# Designing a Nanobody Against PaaD: Lessons Across Three Loops

The target is the phenylacetic acid degradation protein PaaD, from a Rhodospirillaceae bacterium.

Target sequence: MNSTETAKKVASKILERDKTCRSMGICLEYINEGTATLSLEIKEQHVNGHGICHGGIIFTLSDSAFAFACNSRNAASVAQHASVTFIKPADLGDKLFATAKEISLVKRNGIYDVTVTNQNANVIAEFRGYSRTIKGPVLKEN

Starting nanobody (VHH), numbered sequentially along the chain: QVQLVESGGGLVQAGGSLRLSCAASGSDVSDSVRGWYRQAPGKQRELVAAILSPRYINYADSVKGRFTLSRDNAKNTVYLQMNSLKPEDTAVYYCNVAVSGTYWGQGTQVTVSS

Co-folded model of the target and the binder:
């Protein structure tokens, strides 16, 4: 099984089990080794008291993209640290795209950058996640 | 740092075609958001087309059906094929990439004469 097929199977398995992504409306757009793109349409349940998308929703979208990317090699991995910088608000009706890219992978420690854009390709947020490989794999052999 | 080099602009008659190219160097941006924007004198910079994911391309309503955005990941390059050009398409066209920030090209002039 090549690396792209592995990444797709891992993503399918994670998505099947991820109740948070499902309940929030987060969708997987693209997956490959070390990279993932997720999307979210901003609806009423996502907005805060100021009428813009809640920062926690943007964080969750980013964290999810990070999770798919860092697990894409079938080595089960979890977040150790993450940070987000909010650059521009997201509004009701926007479609957000969070693209995670592997910056570094040394033994069990990975660093991933996630850039969140809206439908006009404006940057909404920048996120950096630090992953740690745990016991694996994600996919179990039959 | 990412560097972006635009090419393919110029003067063209209404109804004509141009193909803009934007080559990236300095890092691999093949899975990043890539796009084209334009700015006419006295107007705000506006989106023309953007690859928001490998399978999702958004076009401004004013260019949909006439412009096609594509990419060649092996060359780290995106292309904007502009067909059925109108005088209103006259602008400086900028490419960008959104990867750990936003990087812009220097712009290429497109002038569409009546």
């Amino acid at each position: 099984m090549n690396s792209t097929e592995t990444a797709k199977k891992v993503a399918s398995k994670i998505l099947e089990r991820d109740k948070t992504c499902r309940s929030m409306g987060i969708c997987l757009e693209y997956i490959n080794e070390g990279t993932a793109t997720l999307s979210l349409e901003i609806k009423e349940q996502h907005v805060n008291g100021h009428g813009i998308c809640h920062g926690g929703i943007i964080f969750t979208l980013s964290d999810s993209a990070f999770a798919f990317a860092c697990n894409s090699r079938n080595a089960a991995s979890v977040a150790q640290h993450a940070s987000v910088t909010f650059i521009k608000p997201a509004d009701l009706g926007d479609k957000l795209f969070a693209t995670a890219k592997e910056i570094s992978l040394v033994k069990r420690n990975g660093i991933y950058d996630v850039t969140v854009t809206n439908q006009n390709a404006n940057v909404i947020a920048e996120f950096r996640g630090y992953s740690r490989t745990i016991k694996g794999p994600v996919l179990k052999e039959n | 740092q990412v560097q972006l080099v635009e090419s393919g602009g110029g003067l063209v008659q209404a109804g004509g075609s141009l193909r803009l190219s934007c080559a990236a160097s300095g890092s691999d941006v093949s899975d990043s958001v890539r796009g084209w924007y334009r700015q006419a004198p006295g107007k705000q910079r506006e989106l023309v087309a953007a690859i928001l994911s490998p399978r999702y391309i958004n076009y401004a309503d004013s260019v949909k059906g006439r412009f096609t955005l594509s990419r060649d990941n092996a060359k780290n390059t995106v292309y904007l094929q502009m067909n059925s050009l109108k005088p209103e398409d006259t602008a400086v066209y900028y490419c960008n990439v959104a990867v750990s920030g936003t990087y812009w090209g220097q712009g290429t002039q497109v002038t569409v004469s009546s």

The structures and the changes in binding described here are a model's predictions; nobody has measured them.

## CDR2 at Phe97 and its neighbors

The first variant carries Ser53→Arg and Tyr56→Arg in CDR2 and Asn96→Arg in CDR3, and it ranks far worse. In the starting design, the binder's Ser53 touches the target's Thr37, Tyr56 lies against Phe97, and Asn96 only grazes Ala121. With three arginines in place, the model finds no binding arrangement it trusts. One likely reason is that Tyr56→Arg sets a charge where an aromatic ring met Phe97. The starting design remains the working design.

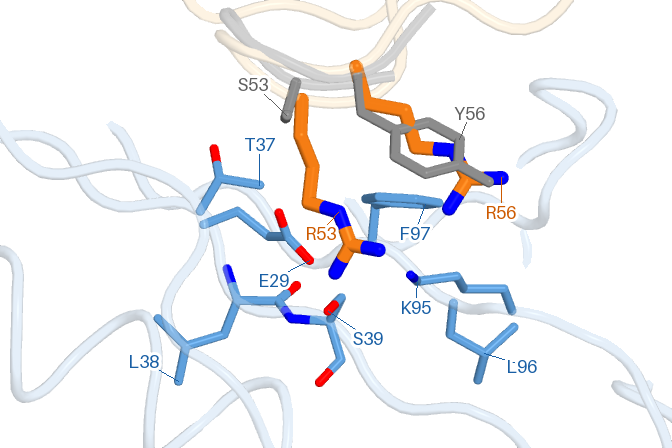
Ser53→Arg and Tyr56→Arg, old side chains gray and new ones orange, laid onto the earlier design's pose near the target's Thr37 and Phe97 (blue). In every panel, a dashed line is a polar contact in that particular model; the discussion ignores those that don't recur across predictions.

The next variant combines Asp31→Gly in CDR1 with Val99→Ile in CDR3, and it is predicted to bind better. The whole pose shifts. Asp31 had only light contact with the target, whereas the backbone of Gly31 hydrogen-bonds to Thr37. Ile99 now rests against Thr99 and Lys101, where Val99 merely brushed Thr115. Nearby, the binder's Ser53 trades its contact with Thr37 for a hydrogen bond to Glu29, and Ser32 loses its bond to Lys101. Isoleucine's larger nonpolar side chain may help, but the two mutations arrive together and can't be credited separately. Both join the working design.

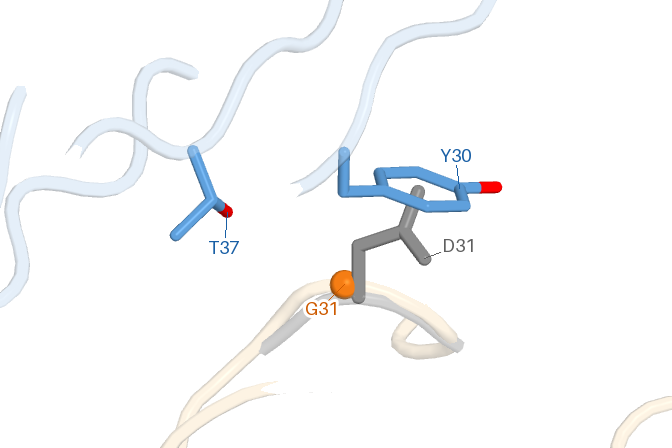
Asp31→Gly, with the old binder laid onto the new pose, beside the target's Tyr30 and Thr37.

From here, a variant with Gly31→Leu in CDR1 and Leu52→Lys in CDR2 has a strongly negative predicted effect. Leu52 sits against the target's Phe97, Gln119 and Ala121, while Gly31 supplies its backbone bond to Thr37. Neither replacement can be placed reliably. Lysine probably suits position 52 poorly because it brings a charge to a largely nonpolar contact. The working design keeps Gly31 and Leu52.

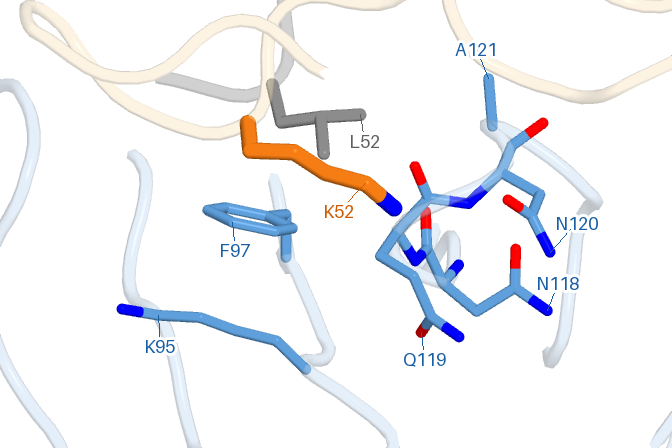
Leu52→Lys laid onto the earlier design's pose, near the target's Phe97, Gln119 and Ala121.

Tyr56→Ile, in CDR2, is made alone, and predicted affinity rises. Tyr56 touches both Lys95 and Phe97 of the target; Ile56 keeps only Phe97, and the binder's Asn58 loses a hydrogen bond to Asn120. The contact list therefore gets shorter and doesn't explain the gain, though a nonpolar side chain is a reasonable match for Phe97. Because nothing else changes, the predicted benefit belongs to this mutation. Ile56 enters the working design.

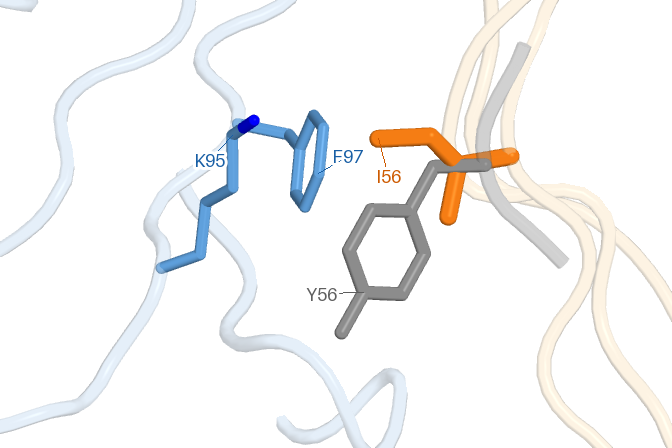
Tyr56→Ile in CDR2, with the target's Lys95 and Phe97.

## CDR1 and CDR3 around Lys101

One variant changes all three loops, with Ser30→Val in CDR1, Arg55→Tyr in CDR2 and Ile99→Gln in CDR3. It is predicted to bind far worse. Beforehand, Ser30 touches the target's Tyr30, Arg55 forms a salt bridge with Glu29, and Ile99 lies on Thr99 and Lys101. Afterward the model offers no dependable pose. Tyrosine cannot replace arginine's positive charge opposite Glu29, which may be part of the cost. All three mutations are dropped.

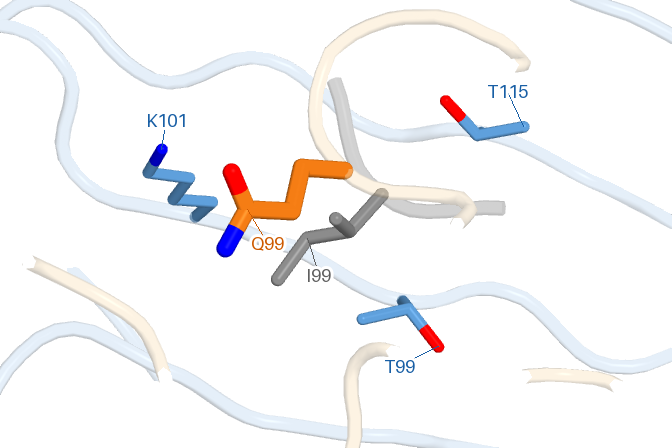
Ile99→Gln laid onto the earlier design's pose, near the target's Thr99, Lys101 and Thr115.

Ser32→Asn in CDR1 is paired with Ile56→Phe in CDR2, and this variant ranks far worse. Here the pose is still readable. Phe56 touches Lys95 as well as Phe97, and Asn32, like Ser32 before it, makes only passing contact with the target. The backbones of Asp28 and Gly101 gain hydrogen bonds to Lys101 and Glu126. Against that, Ser30 leaves Tyr30, Val33 leaves Phe97, and Tyr37 loses its bond to the backbone of Ala121. Those losses may outweigh the gains, but the contacts alone don't account for so large a drop. The working design retains Ser32 and Ile56.

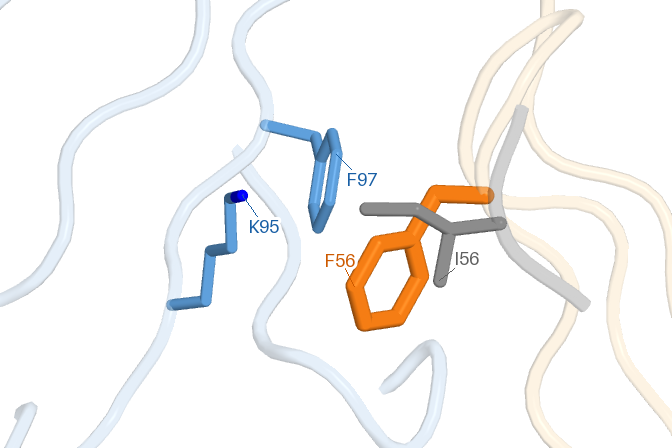
Ile56→Phe in CDR2, with the target's Lys95 and Phe97.

Another variant joins Gly31→Arg and Ser32→Ala in CDR1 to Gly101→Thr in CDR3, and predicted affinity falls steeply. Gly31 and Gly101 both work through their backbones, bonding to the target's Thr37 and Thr115, while Ser32 sits only loosely near Thr37 and Thr99. None of the replacements is placed with confidence. Arginine adds a long, charged side chain where glycine has none, so crowding is a plausible cause. The working design is unchanged.

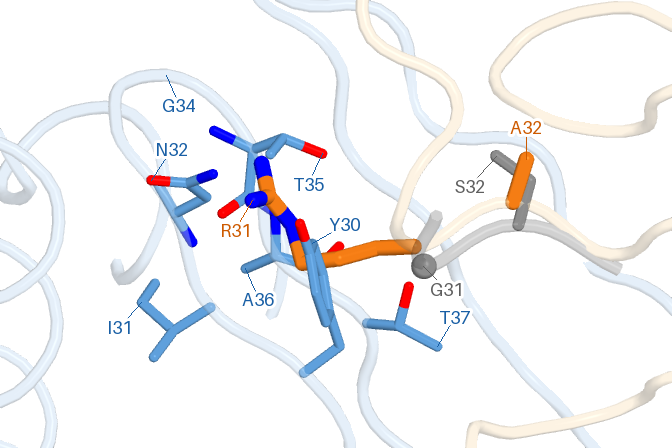
Gly31→Arg and Ser32→Ala laid onto the earlier design's pose, around the target's Tyr30, Thr35 and Thr37.

Ser27→Val in CDR1, Ile56→Pro in CDR2 and Ser100→Gly in CDR3 come together in a variant that is predicted to bind far worse. Ser27 hydrogen-bonds to the target's Lys101, and Ser100 hydrogen-bonds to Asp113 while its backbone bonds to Thr115. The new residues have no trustworthy pose. Valine and glycine both lack the hydroxyl group of serine, so lost polar contacts may contribute. None of these mutations is kept.

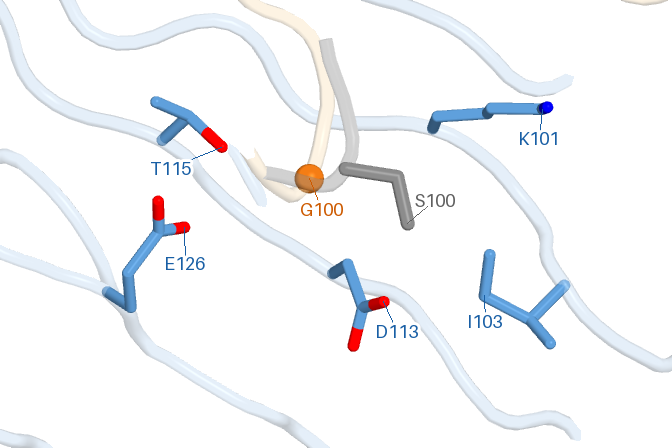
Ser100→Gly laid onto the earlier design's pose, near the target's Lys101, Asp113 and Thr115.

## CDR2 between Glu29 and Gln119

The next pair is Ser53→Gly in CDR2 and Ala98→Leu in CDR3, and its predicted effect is strongly negative. Ser53 touches the target's Glu29 and Phe97; Ala98 comes only marginally near Thr99, Thr115 and Thr117. The model cannot settle either new residue. Glycine removes the side chain that makes the contacts at position 53, a possible reason for the fall. Ser53 and Ala98 stay.

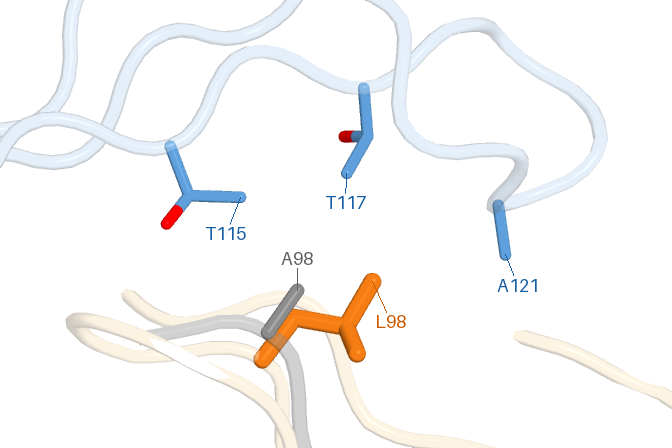
Ala98→Leu in CDR3, with the target's Thr115, Thr117 and Ala121.

A variant with Ser30→Ala in CDR1 and Leu52→Glu in CDR2 ranks far worse. Ser30 rests on the target's Tyr30, and Leu52 on Phe97 and Gln119, but the mutated binder has no confident placement. Glutamate, like lysine earlier, puts a charge at position 52, which probably fits badly against Phe97. The working design carries on as before.

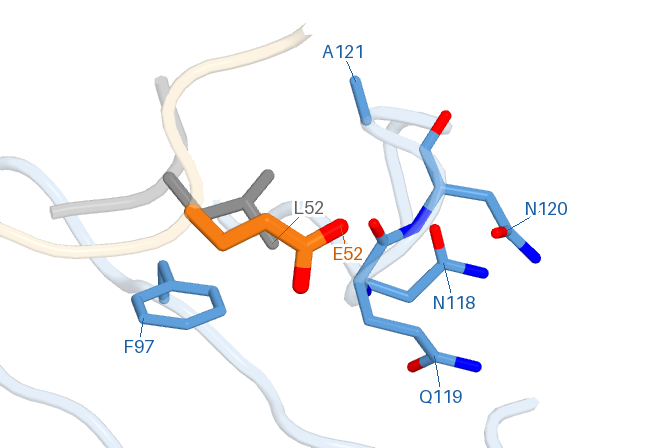
Leu52→Glu laid onto the earlier design's pose, near the target's Phe97, Gln119 and Ala121.

Leu52→Glu returns alongside Ser53→Leu and Asn58→Asp, all in CDR2, and the variant is predicted to bind far worse. Besides the contacts of Leu52 and Ser53, this puts at stake the hydrogen bond from Asn58's side chain to the backbone of the target's Gln119. No reliable interface emerges. The charge at position 52 is again a reasonable suspect, though the other two changes could share the blame. All three are set aside.

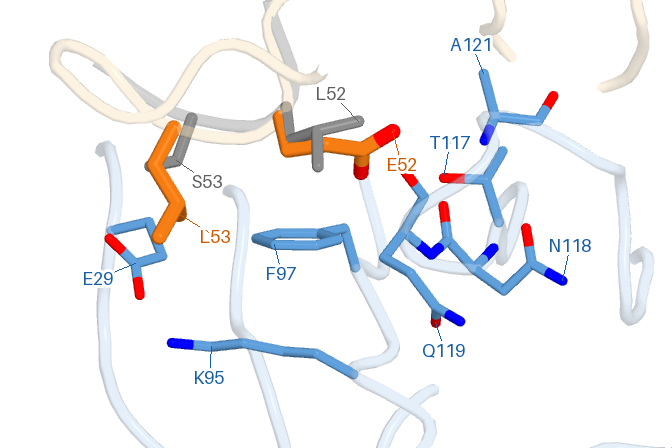
Leu52→Glu and Ser53→Leu laid onto the earlier design's pose, near the target's Glu29, Phe97 and Gln119.

Pro54→Ala in CDR2 and Ala98→Asp in CDR3 make up a variant whose predicted affinity drops sharply. Pro54 lies against Glu29 and Tyr30 of the target, while Ala98 has only slight contact with three threonines. The model gives no firm pose for the pair. Alanine is smaller than proline and may cover Tyr30 less well. Pro54 and Ala98 remain.

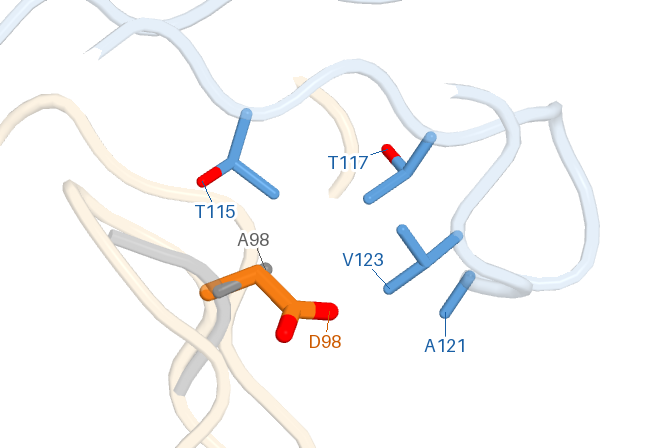
Ala98→Asp laid onto the earlier design's pose, near the target's Thr115, Thr117, Ala121 and Val123.

Arg34→Met in CDR1, Ile56→Phe in CDR2 and Ala98→Leu in CDR3 form a variant that ranks better. Position 34 has no steady target contact before or after. Phe56 reaches Lys95, Phe97 and Gln119, and Leu98 now meets Val123, a nonpolar pairing that may help. The backbones of Asp28 and Ser30 gain hydrogen bonds to Lys101, although Val33 loses its contacts with Phe97 and Ala121. Phe56 and Leu98 each appeared earlier in a variant that fared far worse, so their value seems to depend on their company. All three mutations enter the working design.

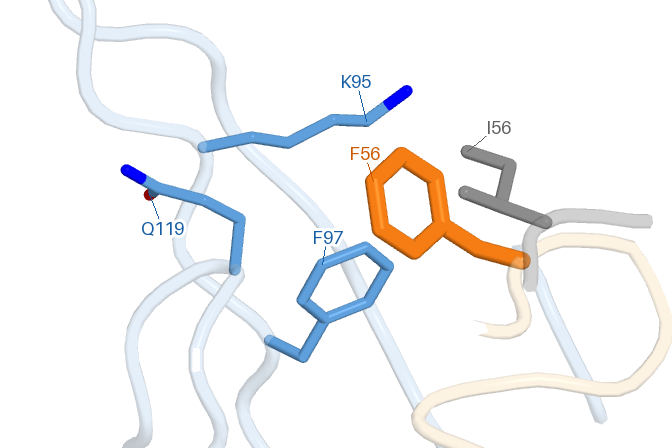
Ile56→Phe in CDR2, with the target's Lys95, Phe97 and Gln119.

## All three loops around Phe97 and Lys101

Ser32→Asp in CDR1 and Leu98→Pro in CDR3 are tested next, and the variant is predicted to bind far worse. Asp32 does form a salt bridge with the target's Lys101. Pro98, however, only skims Ala121 and Val123, Ser30 loses its backbone bond to Lys101, and Ile99 moves from Lys101 to Thr99 and Thr115. Proline restricts the backbone, which may disturb CDR3, and the new salt bridge evidently doesn't compensate. Ser32 and Leu98 are retained.

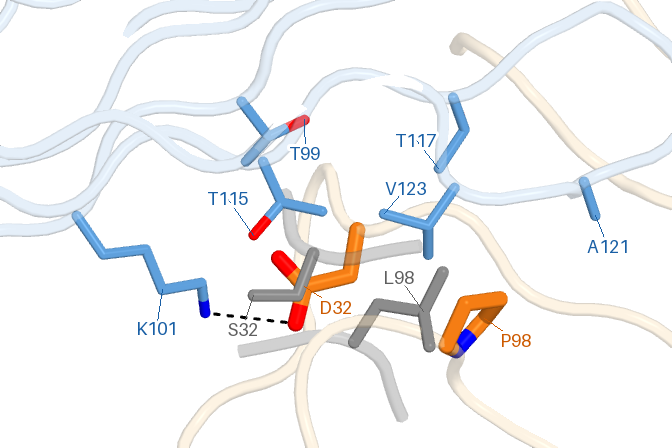
Leu98→Pro and Ser32→Asp, with the target's Lys101, Ala121 and Val123.

With Ser30→Thr in CDR1 and Ile99→Phe in CDR3, the variant ranks worse, though not drastically so. Thr30 keeps the backbone bond to Lys101 and adds contact with the target's Tyr30, and Phe99 still rests on Lys101. Elsewhere, Ser53 loses its hydrogen bond to Glu29 and Phe56 its contact with Lys95. Phenylalanine is bulkier than isoleucine and may fit less comfortably at position 99. Neither mutation is adopted.

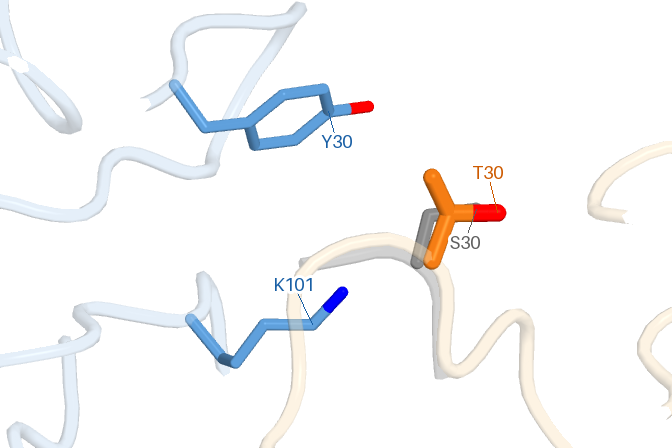
Ser30→Thr in CDR1, with the target's Tyr30 and Lys101.

Val29→Trp in CDR1 and Phe56→Tyr in CDR2 give a variant with a strongly negative predicted effect. Yet Tyr56 keeps Phe56's contacts with Lys95, Phe97 and Gln119, and residue 29 stays at the margin of Lys101 either way. The contacts leave the result unexplained; tryptophan's much greater bulk is one possibility. The working design stands.

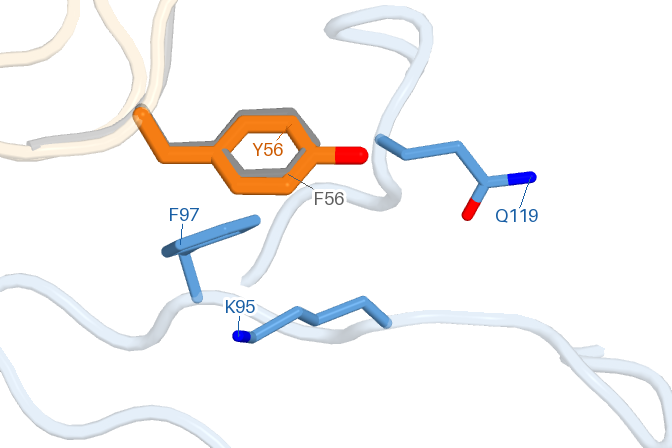
Phe56→Tyr in CDR2, with the target's Lys95, Phe97 and Gln119.

Phe56→Tyr reappears with Gly31→Asn in CDR1 and Thr102→Ser in CDR3, and predicted affinity is essentially unchanged. Asn31 replaces glycine's backbone bonds to Thr37 and Thr99 with side-chain bonds to Thr35 and Thr37, and it touches Tyr30. Ser32 gains a bond to Lys101, while Ser53 loses its bond to Glu29. Position 102 has no steady contact. Gains and losses may roughly cancel. Tyr56 is evidently tolerable in this setting, but with no improvement the working design is not replaced.

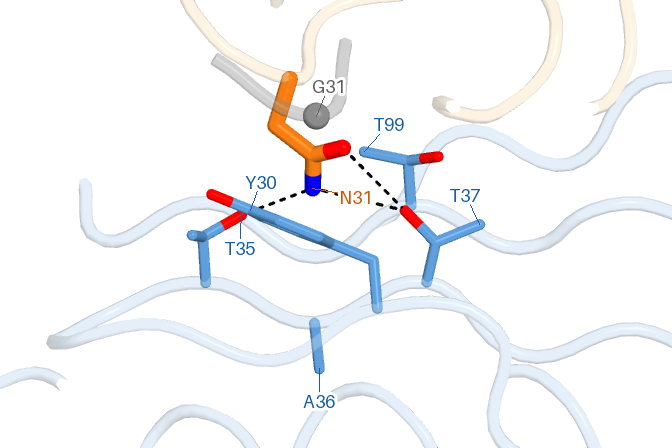
Gly31→Asn in CDR1, with the target's Tyr30, Thr35, Thr37 and Thr99.

Phe56→Leu and Asn58→Ser, both in CDR2, produce a variant that is predicted to bind far worse. Phe56 covers Lys95, Phe97 and Gln119, and the side chain of Asn58 bonds to Asn120 and to the backbone of Gln119. The model loses any clear pose. Serine is shorter than asparagine and may not reach the same partners, but leucine's share can't be separated. Phe56 and Asn58 stay.

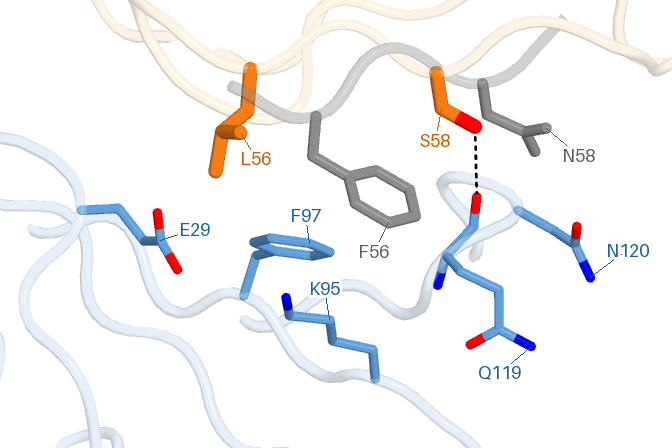
Phe56→Leu and Asn58→Ser, laid onto the earlier design's pose, with the target's Lys95, Phe97, Gln119 and Asn120.

The best design overall is thus the one carrying Gly31, Met34, Phe56, Leu98 and Ile99, and it ranks far better than the starting nanobody.

Final design: QVQLVESGGGLVQAGGSLRLSCAASGSDVSGSVMGWYRQAPGKQRELVAAILSPRFINYADSVKGRFTLSRDNAKNTVYLQMNSLKPEDTAVYYCNVLISGTYWGQGTQVTVSS

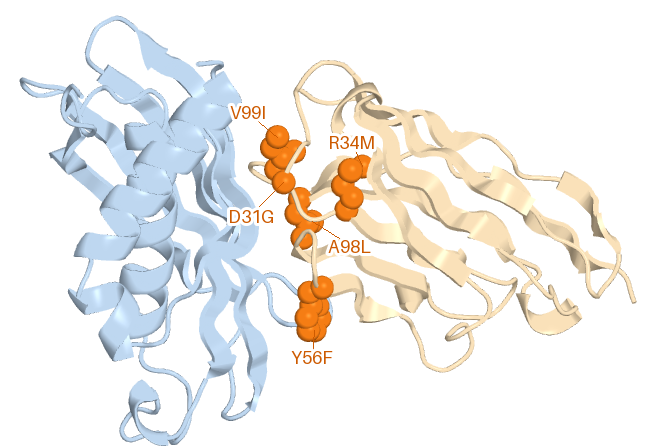
The whole final complex, target pale blue and binder pale orange, with the side chains that differ from the start shown as orange spheres.

## What this target wants from a binder

The predictions favor a nonpolar center in CDR2. Position 52 wants leucine against the target's Phe97, Gln119 and Ala121; every variant with a charge there falls far behind, although always with other mutations present. Position 56 wants a nonpolar or aromatic side chain over Phe97. Isoleucine beats tyrosine in the one clean test, and phenylalanine serves in the final design, but arginine, proline and leucine appear only in variants that fail badly.

Around that center, the predictions favor keeping polar and charged partners: Ser53 and Arg55 facing Glu29, Asn58 at Gln119 and Asn120, and Ser100 at Asp113. Pro54 belongs against Tyr30. Replacements at these positions all come with large predicted losses, but never in isolation.

In CDR1, position 31 favors a small residue that can bond through its backbone. Asparagine is tolerated in one combination, while leucine and arginine occur only in much weaker ones. Ser30 and Ser32 are best left alone, and a new salt bridge from position 32 to Lys101 is no guarantee of a gain.

In CDR3, isoleucine at position 99 looks better suited than glutamine or phenylalanine. Leucine at position 98 can meet Val123, but its benefit depends on the surrounding mutations. The things to avoid are charges against Phe97, bulk at position 31, and the assumption that one added contact will pay for several lost ones.